Biochemist: The target is a histidine kinase from Aliidiomarina, possibly just one domain of it: MTFINKFESLDKELLSQYHELLGEEGLTQSLDTFARLMPEYIAELERFAQAQQDDDFRRQAHKVKGGCRSLGFARLGALMQYLEKDHWQWSEVPALIADARQWLAEDQETARQWLKAKS

The starting binder is a nanobody, numbered sequentially along its chain: DVQLVESGGGLVQPGGSLRLSCAASGDTDNIVLMGWYRQAPGKQRELVATIMGLGIANYADSVKGRFTISRDNAKNTVYLQMNSLRPEDTAVYYCNAFSSRGGRSVTNYWGQGTLVTVSS

Predicted complex (target, then binder):
């Protein structure tokens, strides 16, 4: 996925602002909540894709995009925007959902390591 | 630009409840976080609660269990439900929004404030 490779994994400027605002404990709590919610939200995308429910799929992608961008998960946010607004084939979607799951795991680890380095 | 308008403040007895509203308008697409701050007389403005995408919320320790922040995305409106109010909750309450376009400084927007008085 070449166009998404142009995005950094995380918006560290936004995360720095949240660290100042919420402190380490508050930002850790936000990341924990995100980690708990996101697997189910991605699973719902997958269910809509299996049913080929375009409107529901794109609404779910919009919701997930908002969550990702809101917490600085930049490349996940870009992937969700692509799924929400772009022209693609249903045959592409299983691989893109697999990418989303892989990047969720990687980018969460990166965010937590970044937060530890702040202390 | 983003405009924030608070409402719902007033006078309430200790133990009572109030619900504050903050309606956002203008360039709201890049809002990444909304929240409530308060400022009591002679004190610095302090964070009360924030809400992010997916409904991820944070609370100051002094209000946990009593206050709930929520969001109505269709109305671009954030609410603060305040229960079990105490005299120490007396303050002007301000709505805040963080806007970010990615890779740039965050822009803060503030409302005008709404007064909450908790008194016998």
């Amino acid at each position: 996925m070449t166009f998404i490779n142009k995005f950094e994994s995380l918006d560290k400027e936004l995360l720095s602002q949240y660290h100042e605002l919420l402190g380490e404990e508050g930002l850790t709590q936000s990341l924990d909540t995100f980690a708990r919610l996101m697997p189910e939200y991605i699973a719902e995308l997958e269910r809509f894709a299996q049913a080929q429910q375009d409107d529901d799929f794109r609404r779910q992608a919009h919701k997930v995009k908002g969550g990702c961008r809101s917490l600085g998960f930049a490349r996940l946010g870009a992937l969700m925007q692509y799924l929400e607004k772009d022209h693609w084939q249903w045959s592409e979607v299983p691989a893109l959902i697999a990418d989303a799951r892989q990047w969720l795991a990687e980018d969460q680890e990166t965010a937590r390591q970044w937060l530890k380095a702040k202390s | 630009d983003v405009q924030l308008v608070e409402s719902g403040g007033g006078l309430v007895q200790p133990g009572g409840s109030l619900r504050l509203s903050c309606a956002a308008s203008g360039d709201t697409d890049n809002i990444v976080l909304m929240g409530w701050y308060r400022q009591a007389p002679g004190k610095q403005r302090e964070l009360v609660a924030t809400i992010m995408g997916l409904g991820i919320a944070n609370y100051a320790d002094s209000v946990k269990g009593r206050f709930t922040i929520s969001r109505d995305n269709a109305k671009n409106t954030v609410y603060l439900q305040m229960n079990s109010l105490r005299p120490e909750d007396t303050a002007v309450y301000y709505c805040n929004a963080f806007s970010s376009r990615g890779g740039r400084s965050v822009t803060n927007y503030w409302g005008q404030g709404t007064l909450v008085t908790v008194s016998s």

Structural biologist: Every structure and binding outcome here comes from computational prediction rather than measurement.

Biochemist: The first round combines p.Thr50Val, p.Asn58Asp and p.Phe98Trp. Is that likely to strengthen binding?

Structural biologist: No, it is probably neutral, so the starting design remains the running best. In CDR3, Trp98 keeps phenylalanine's contacts with target Tyr18 and Leu21 and adds Gln17. In CDR2, Val50 stays peripheral, while Asp58 loses asparagine's hydrogen bonds to target Ser30 and the Gly26 backbone. Gains and losses may cancel.

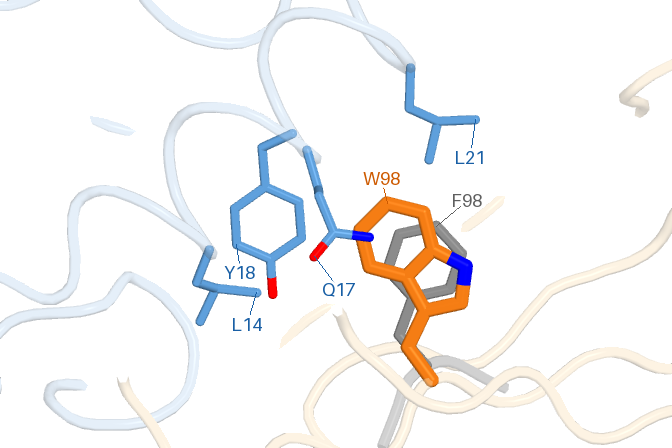
The p.Phe98Trp site with target Gln17, Tyr18 and Leu21; close-ups show old side chains in gray, new ones in orange and target residues in blue. The close-ups each come from a single predicted structure, whose polar contacts are dashed; only those that persist from model to model count as bonds in the text.

Biochemist: With p.Leu54Ile, is predicted binding stronger or weaker?

Structural biologist: Much weaker. Leu54, in CDR2, nestles against target Phe34, Tyr41, Lys63 and Gly67, whereas isoleucine keeps only Gly67. Both are hydrophobic, but isoleucine branches nearer the backbone, which probably gives it the wrong shape for this pocket.

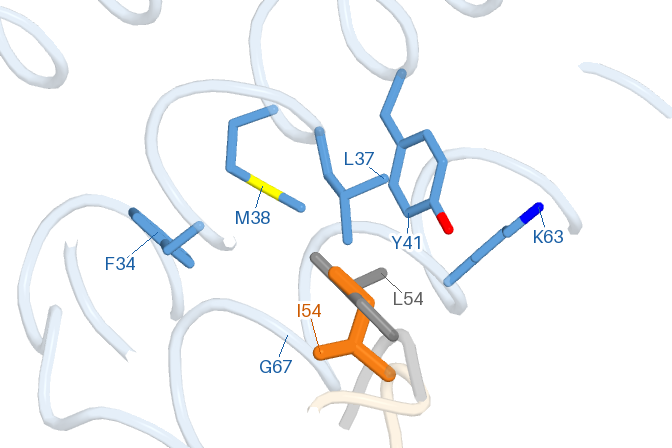
The p.Leu54Ile site with target Phe34, Tyr41, Lys63 and Gly67.

Biochemist: Would you estimate that p.Asn58Thr improves, impairs or maintains binding?

Structural biologist: It likely impairs it severely. Threonine rests against target Gln29 and Ser30, giving up asparagine's Leu22 contact and both hydrogen bonds. Binder Asp61 also ends up near the like-charged target Glu25, and binder Leu33 and Leu47 leave Leu21, so the damage may involve a wider shift.

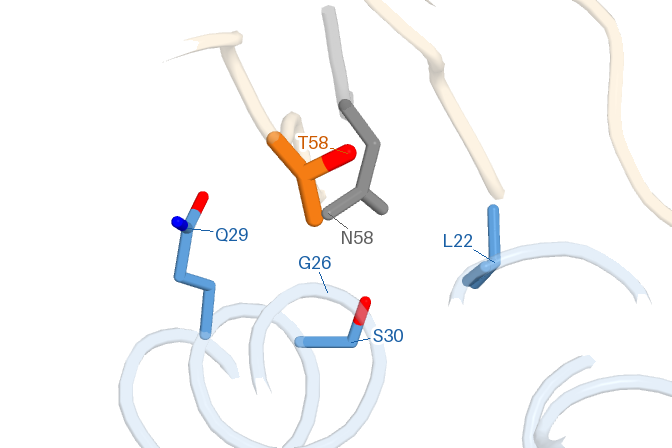
The p.Asn58Thr site with target Leu22, Gly26, Gln29 and Ser30.

Biochemist: Could p.Ser100Arg give the binder a tighter hold?

Structural biologist: Yes, the predicted hold is tighter, and this becomes the running best. Ser100, in CDR3, only grazes target Asp11. Arginine forms salt bridges with both Asp11 and Glu13, so its length and positive charge appear well suited to this acidic patch.

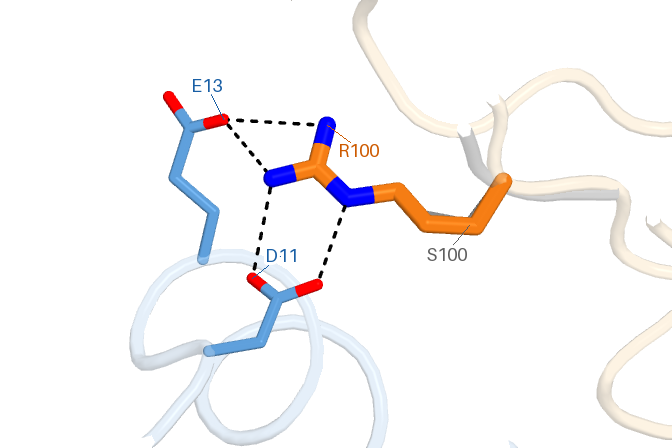
The p.Ser100Arg site with target Asp11 and Glu13.

Biochemist: With Arg100 in place, is p.Val32Ala likely to strengthen binding?

Structural biologist: No, it probably weakens it. Val32, in CDR1, lies against target Leu14 and Ser70, and its backbone hydrogen-bonds to Tyr18 and Ser70. Alanine loses the Ser70 packing and the Tyr18 bond, which suggests that valine's extra bulk helps seat the loop.

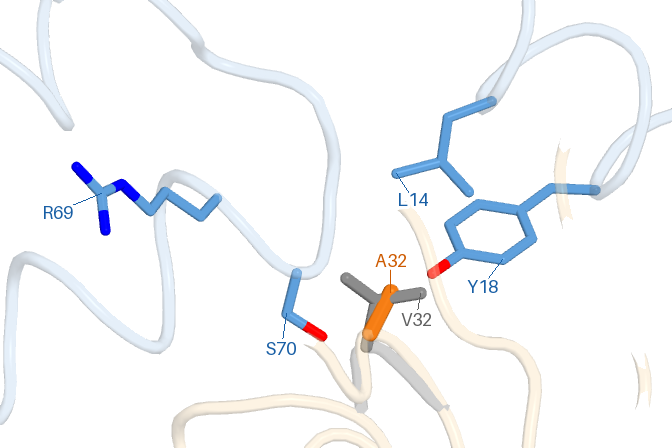
The p.Val32Ala site with target Leu14, Tyr18 and Ser70.

Biochemist: Which word fits p.Asn58His, p.Arg100Ser and p.Asn108Thr together, stronger or weaker?

Structural biologist: Weaker, by prediction. His58 preserves asparagine's hydrogen bonds, and CDR3 position 108 makes no lasting contact either way. Ser100 trades two salt bridges for a hydrogen bond to target Asp11. Undoing the earlier gain is the plausible cause, though this round cannot separate the substitutions.

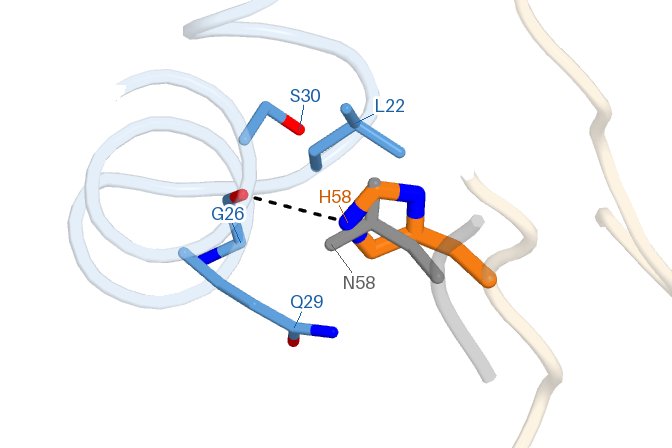
The p.Asn58His site with target Leu22, Gly26 and Ser30.

Biochemist: What is your estimate for p.Thr50Gly, p.Gly53Arg and p.Leu54Ile?

Structural biologist: They likely impair binding badly. Gly50 and Arg53 make no stable target contact, and the backbone hydrogen bond from Gly53 to target Ser70 disappears. Ile54 touches only Gly67 and Ser70, and binder Val32 comes away from Leu14 and Ser70. Isoleucine is already costly alone, so the others' share is unclear.

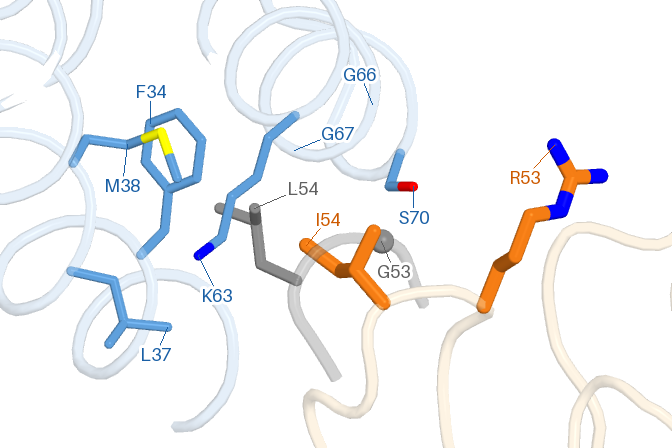
The p.Leu54Ile and p.Gly53Arg sites with target Phe34, Lys63, Gly67 and Ser70.

Biochemist: Could p.Ala57Thr tighten the hold?

Structural biologist: No, the modelled hold stays similar, and the substitution is not kept. Ala57, in CDR2, has no consistent target contact. The threonine variant adds a backbone hydrogen bond to target Gln29, which apparently contributes little.

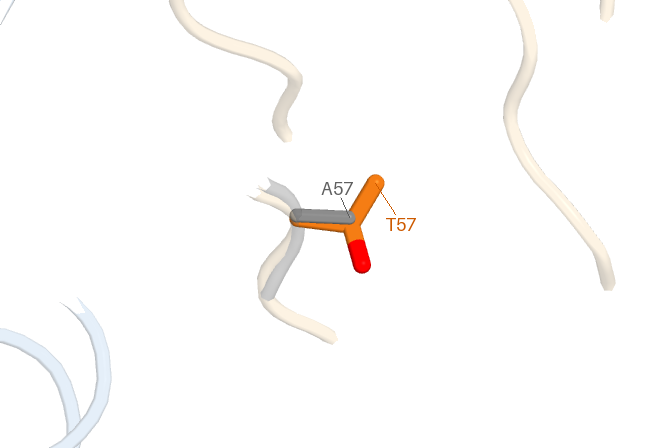
The p.Ala57Thr site, with no target residue close enough to be drawn.

Biochemist: Are p.Thr50Tyr, p.Gly53Ser and p.Arg100Tyr likely to strengthen binding?

Structural biologist: No, they probably weaken it greatly. Tyr50 gains contact with target Leu22 and hydrogen bonds to Gly26 and Ser30. But Ser53 loses glycine's bond to Ser70, and Tyr100 replaces the salt bridges with an Asp11 hydrogen bond and packing against Asp11 and Leu14. Those losses may outweigh the new contacts.

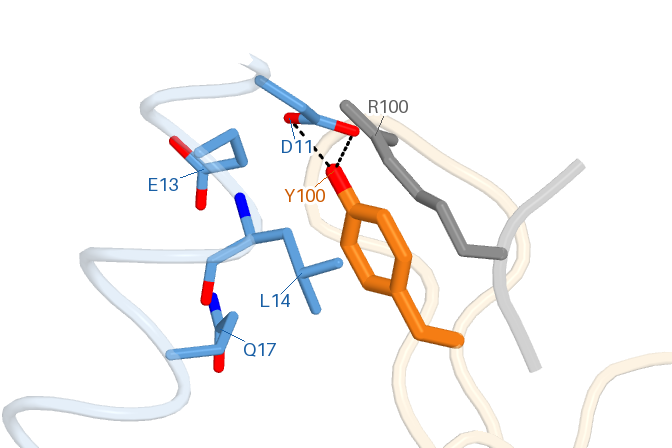
The p.Arg100Tyr site with target Asp11, Glu13 and Leu14.

Biochemist: And p.Gly53Arg alone: stronger or weaker?

Structural biologist: Predicted binding is far weaker. Arginine leans on target Gly66 and Ser70, but binder positions 53 and 32 both lose their backbone hydrogen bonds to Ser70, and binder Leu54 loses Lys63. Glycine, with no side chain, probably lets the loop approach this helix closely or adopt a turn other residues resist.

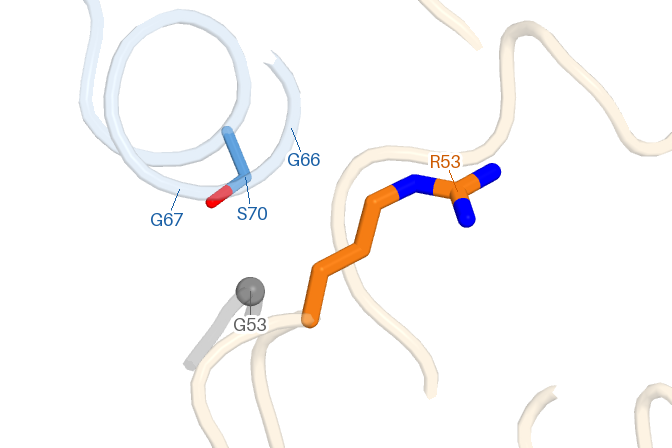
The p.Gly53Arg site with target Gly66, Gly67 and Ser70.

Biochemist: Do p.Val32Ala, p.Met52Leu and p.Leu54Ala improve, impair or maintain binding?

Structural biologist: They likely impair it heavily. Ala32 loses valine's packing. In CDR2, Leu52 keeps target Tyr18 but exchanges methionine's Ser30 and Leu71 contacts for Ser70. Ala54 gains a backbone hydrogen bond to Tyr41 yet no longer reaches Phe34 or Gly67. Binder Arg100 also loses its bridge to Glu13. Thinner hydrophobic packing is a plausible explanation.

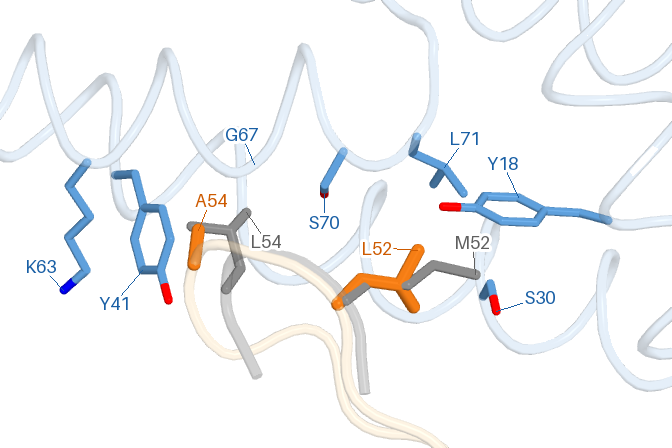
The p.Leu54Ala and p.Met52Leu sites with target Tyr18, Tyr41, Lys63, Ser70 and Leu71.

Biochemist: Could p.Phe98Ile give a tighter hold?

Structural biologist: No, the predicted hold is about the same, so Phe98 stays. Phenylalanine sits against target Tyr18 and Leu21, while isoleucine merely brushes Leu14 and Leu21. The contacts do not explain why that costs so little; the ring seems dispensable.

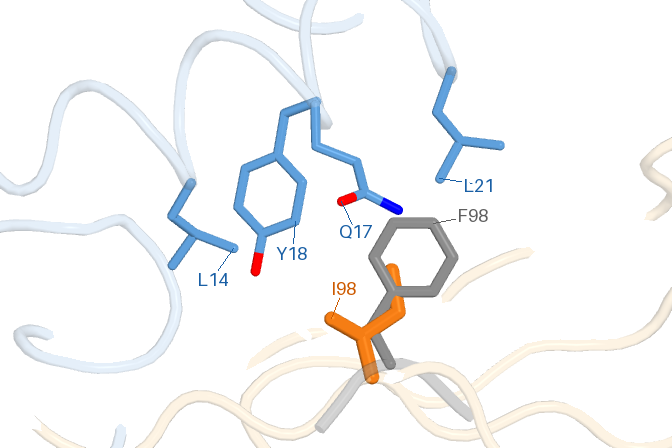
The p.Phe98Ile site with target Leu14, Tyr18 and Leu21.

Biochemist: Are p.Met52Phe, p.Val106Ile and p.Asn108His likely to strengthen binding?

Structural biologist: Yes, likely, and all three join Arg100 in the running best. Phe52 keeps methionine's contacts with target Tyr18, Ser30 and Leu71 and adds Leu22 and Ser70. In CDR3, Ile106 extends valine's Gln17 contact to Glu13 and Leu14, and His108 hydrogen-bonds to Gln17, which asparagine does not engage. Larger side chains may fill the interface better, but no single substitution can take the credit.

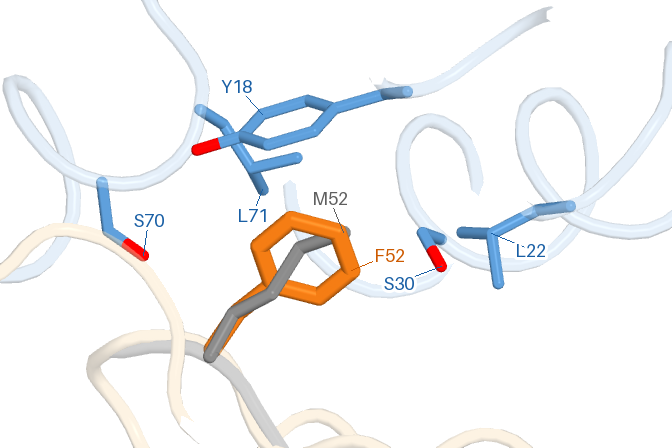
The p.Met52Phe site with target Tyr18, Leu22, Ser30, Ser70 and Leu71.

Biochemist: On that background, is the p.Asn58Met variant's binding stronger or weaker?

Structural biologist: It is predicted to be weaker. Methionine touches target Leu22, Gly26 and Gln29 but cannot replace the amide's hydrogen bonds to Gly26 and Ser30. Those bonds probably help, although Asp58 loses them in the first round without a net penalty, perhaps offset by the accompanying substitutions.

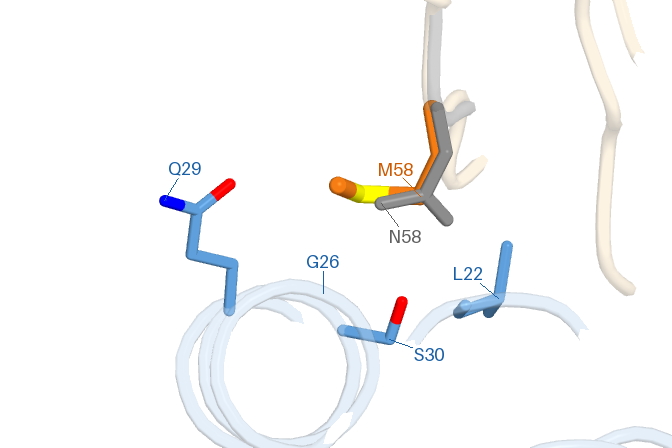
The p.Asn58Met site with target Leu22, Gly26, Gln29 and Ser30.

Biochemist: How would you estimate p.Gly53Asp, p.Leu54Phe and p.Arg100Lys?

Structural biologist: They likely impair binding sharply. Lys100 keeps both salt bridges, and Phe54 gains target Leu37 and Met38 while losing Lys63. Asp53 loses the backbone bond to Ser70, as does binder Val32. I suspect position 53, since every variant replacing that glycine fares much worse in the predictions, but phenylalanine and lysine are not tested alone.

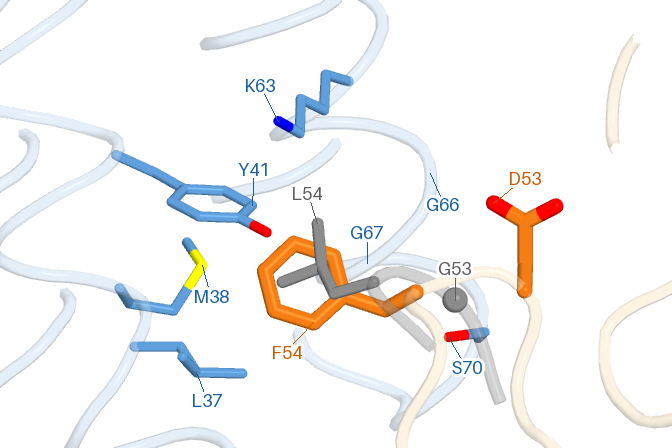
The p.Leu54Phe and p.Gly53Asp sites with target Leu37, Met38, Tyr41, Gly67 and Ser70.

Biochemist: Could p.His108Tyr tighten the hold?

Structural biologist: No, the computed hold stays similar, and His108 remains. Both residues hydrogen-bond to target Gln17, so either polar ring appears able to do the job.

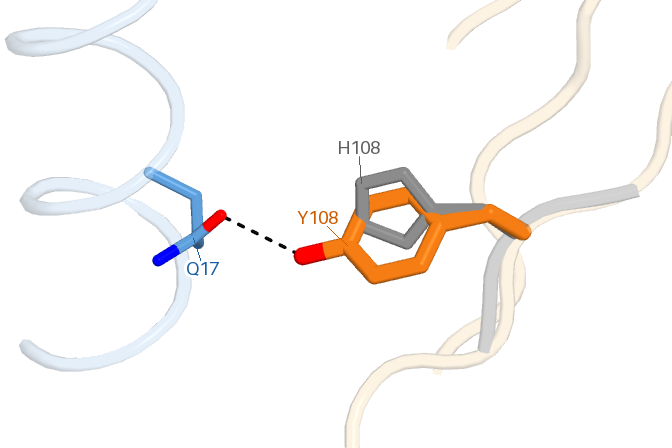
The p.His108Tyr site with target Gln17.

Biochemist: Is p.Thr50Ala likely to strengthen binding?

Structural biologist: No, it is probably neutral, and the running best is unchanged. Threonine only skims target Leu21 and Leu22, and alanine makes no lasting contact, so there seems little to lose.

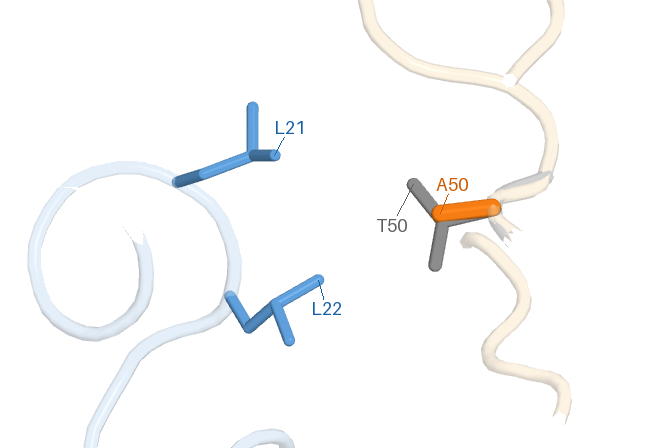
The p.Thr50Ala site with target Leu21 and Leu22.

Biochemist: Which design comes out best overall?

Structural biologist: The one carrying p.Met52Phe, p.Ser100Arg, p.Val106Ile and p.Asn108His. It is predicted to bind better than the start, with a confidently modelled interface. Its sequence is: DVQLVESGGGLVQPGGSLRLSCAASGDTDNIVLMGWYRQAPGKQRELVATIFGLGIANYADSVKGRFTISRDNAKNTVYLQMNSLRPEDTAVYYCNAFSRRGGRSITHYWGQGTLVTVSS

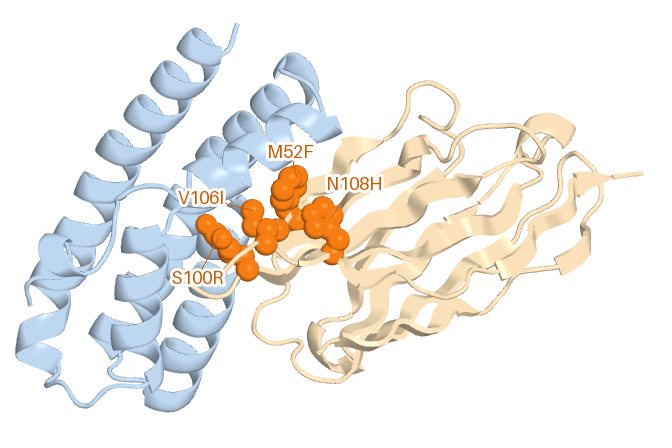
The whole final complex, with the target pale blue, the binder pale orange and side chains that differ from the start as orange spheres.

Biochemist: So what does this target want from a binder?

Structural biologist: The predictions favor a closely fitted, largely hydrophobic CDR2 against the target's helices: Gly53 beside target Ser70, Leu54 in the pocket around Phe34 and Tyr41, and Ile56 along Ser30, Thr33, Phe34 and Leu37. Binder Val32 covers target Leu14 and Ser70, while framework Tyr37 and Leu47 meet Leu21. Among polar contacts, they favor Asn58 bonding to target Gly26 and Ser30, and a long, positive side chain at binder position 100 facing Asp11 and Glu13.

Phe52, Ile106 and His108 are favored as a set, with tyrosine serving equally at 108. Binder positions 50, 57 and 98 tolerate some change without predicted gain. The predictions argue against replacing Gly53, putting isoleucine at 54, shrinking Val32, using threonine or methionine at 58, or giving up the positive charge at 100.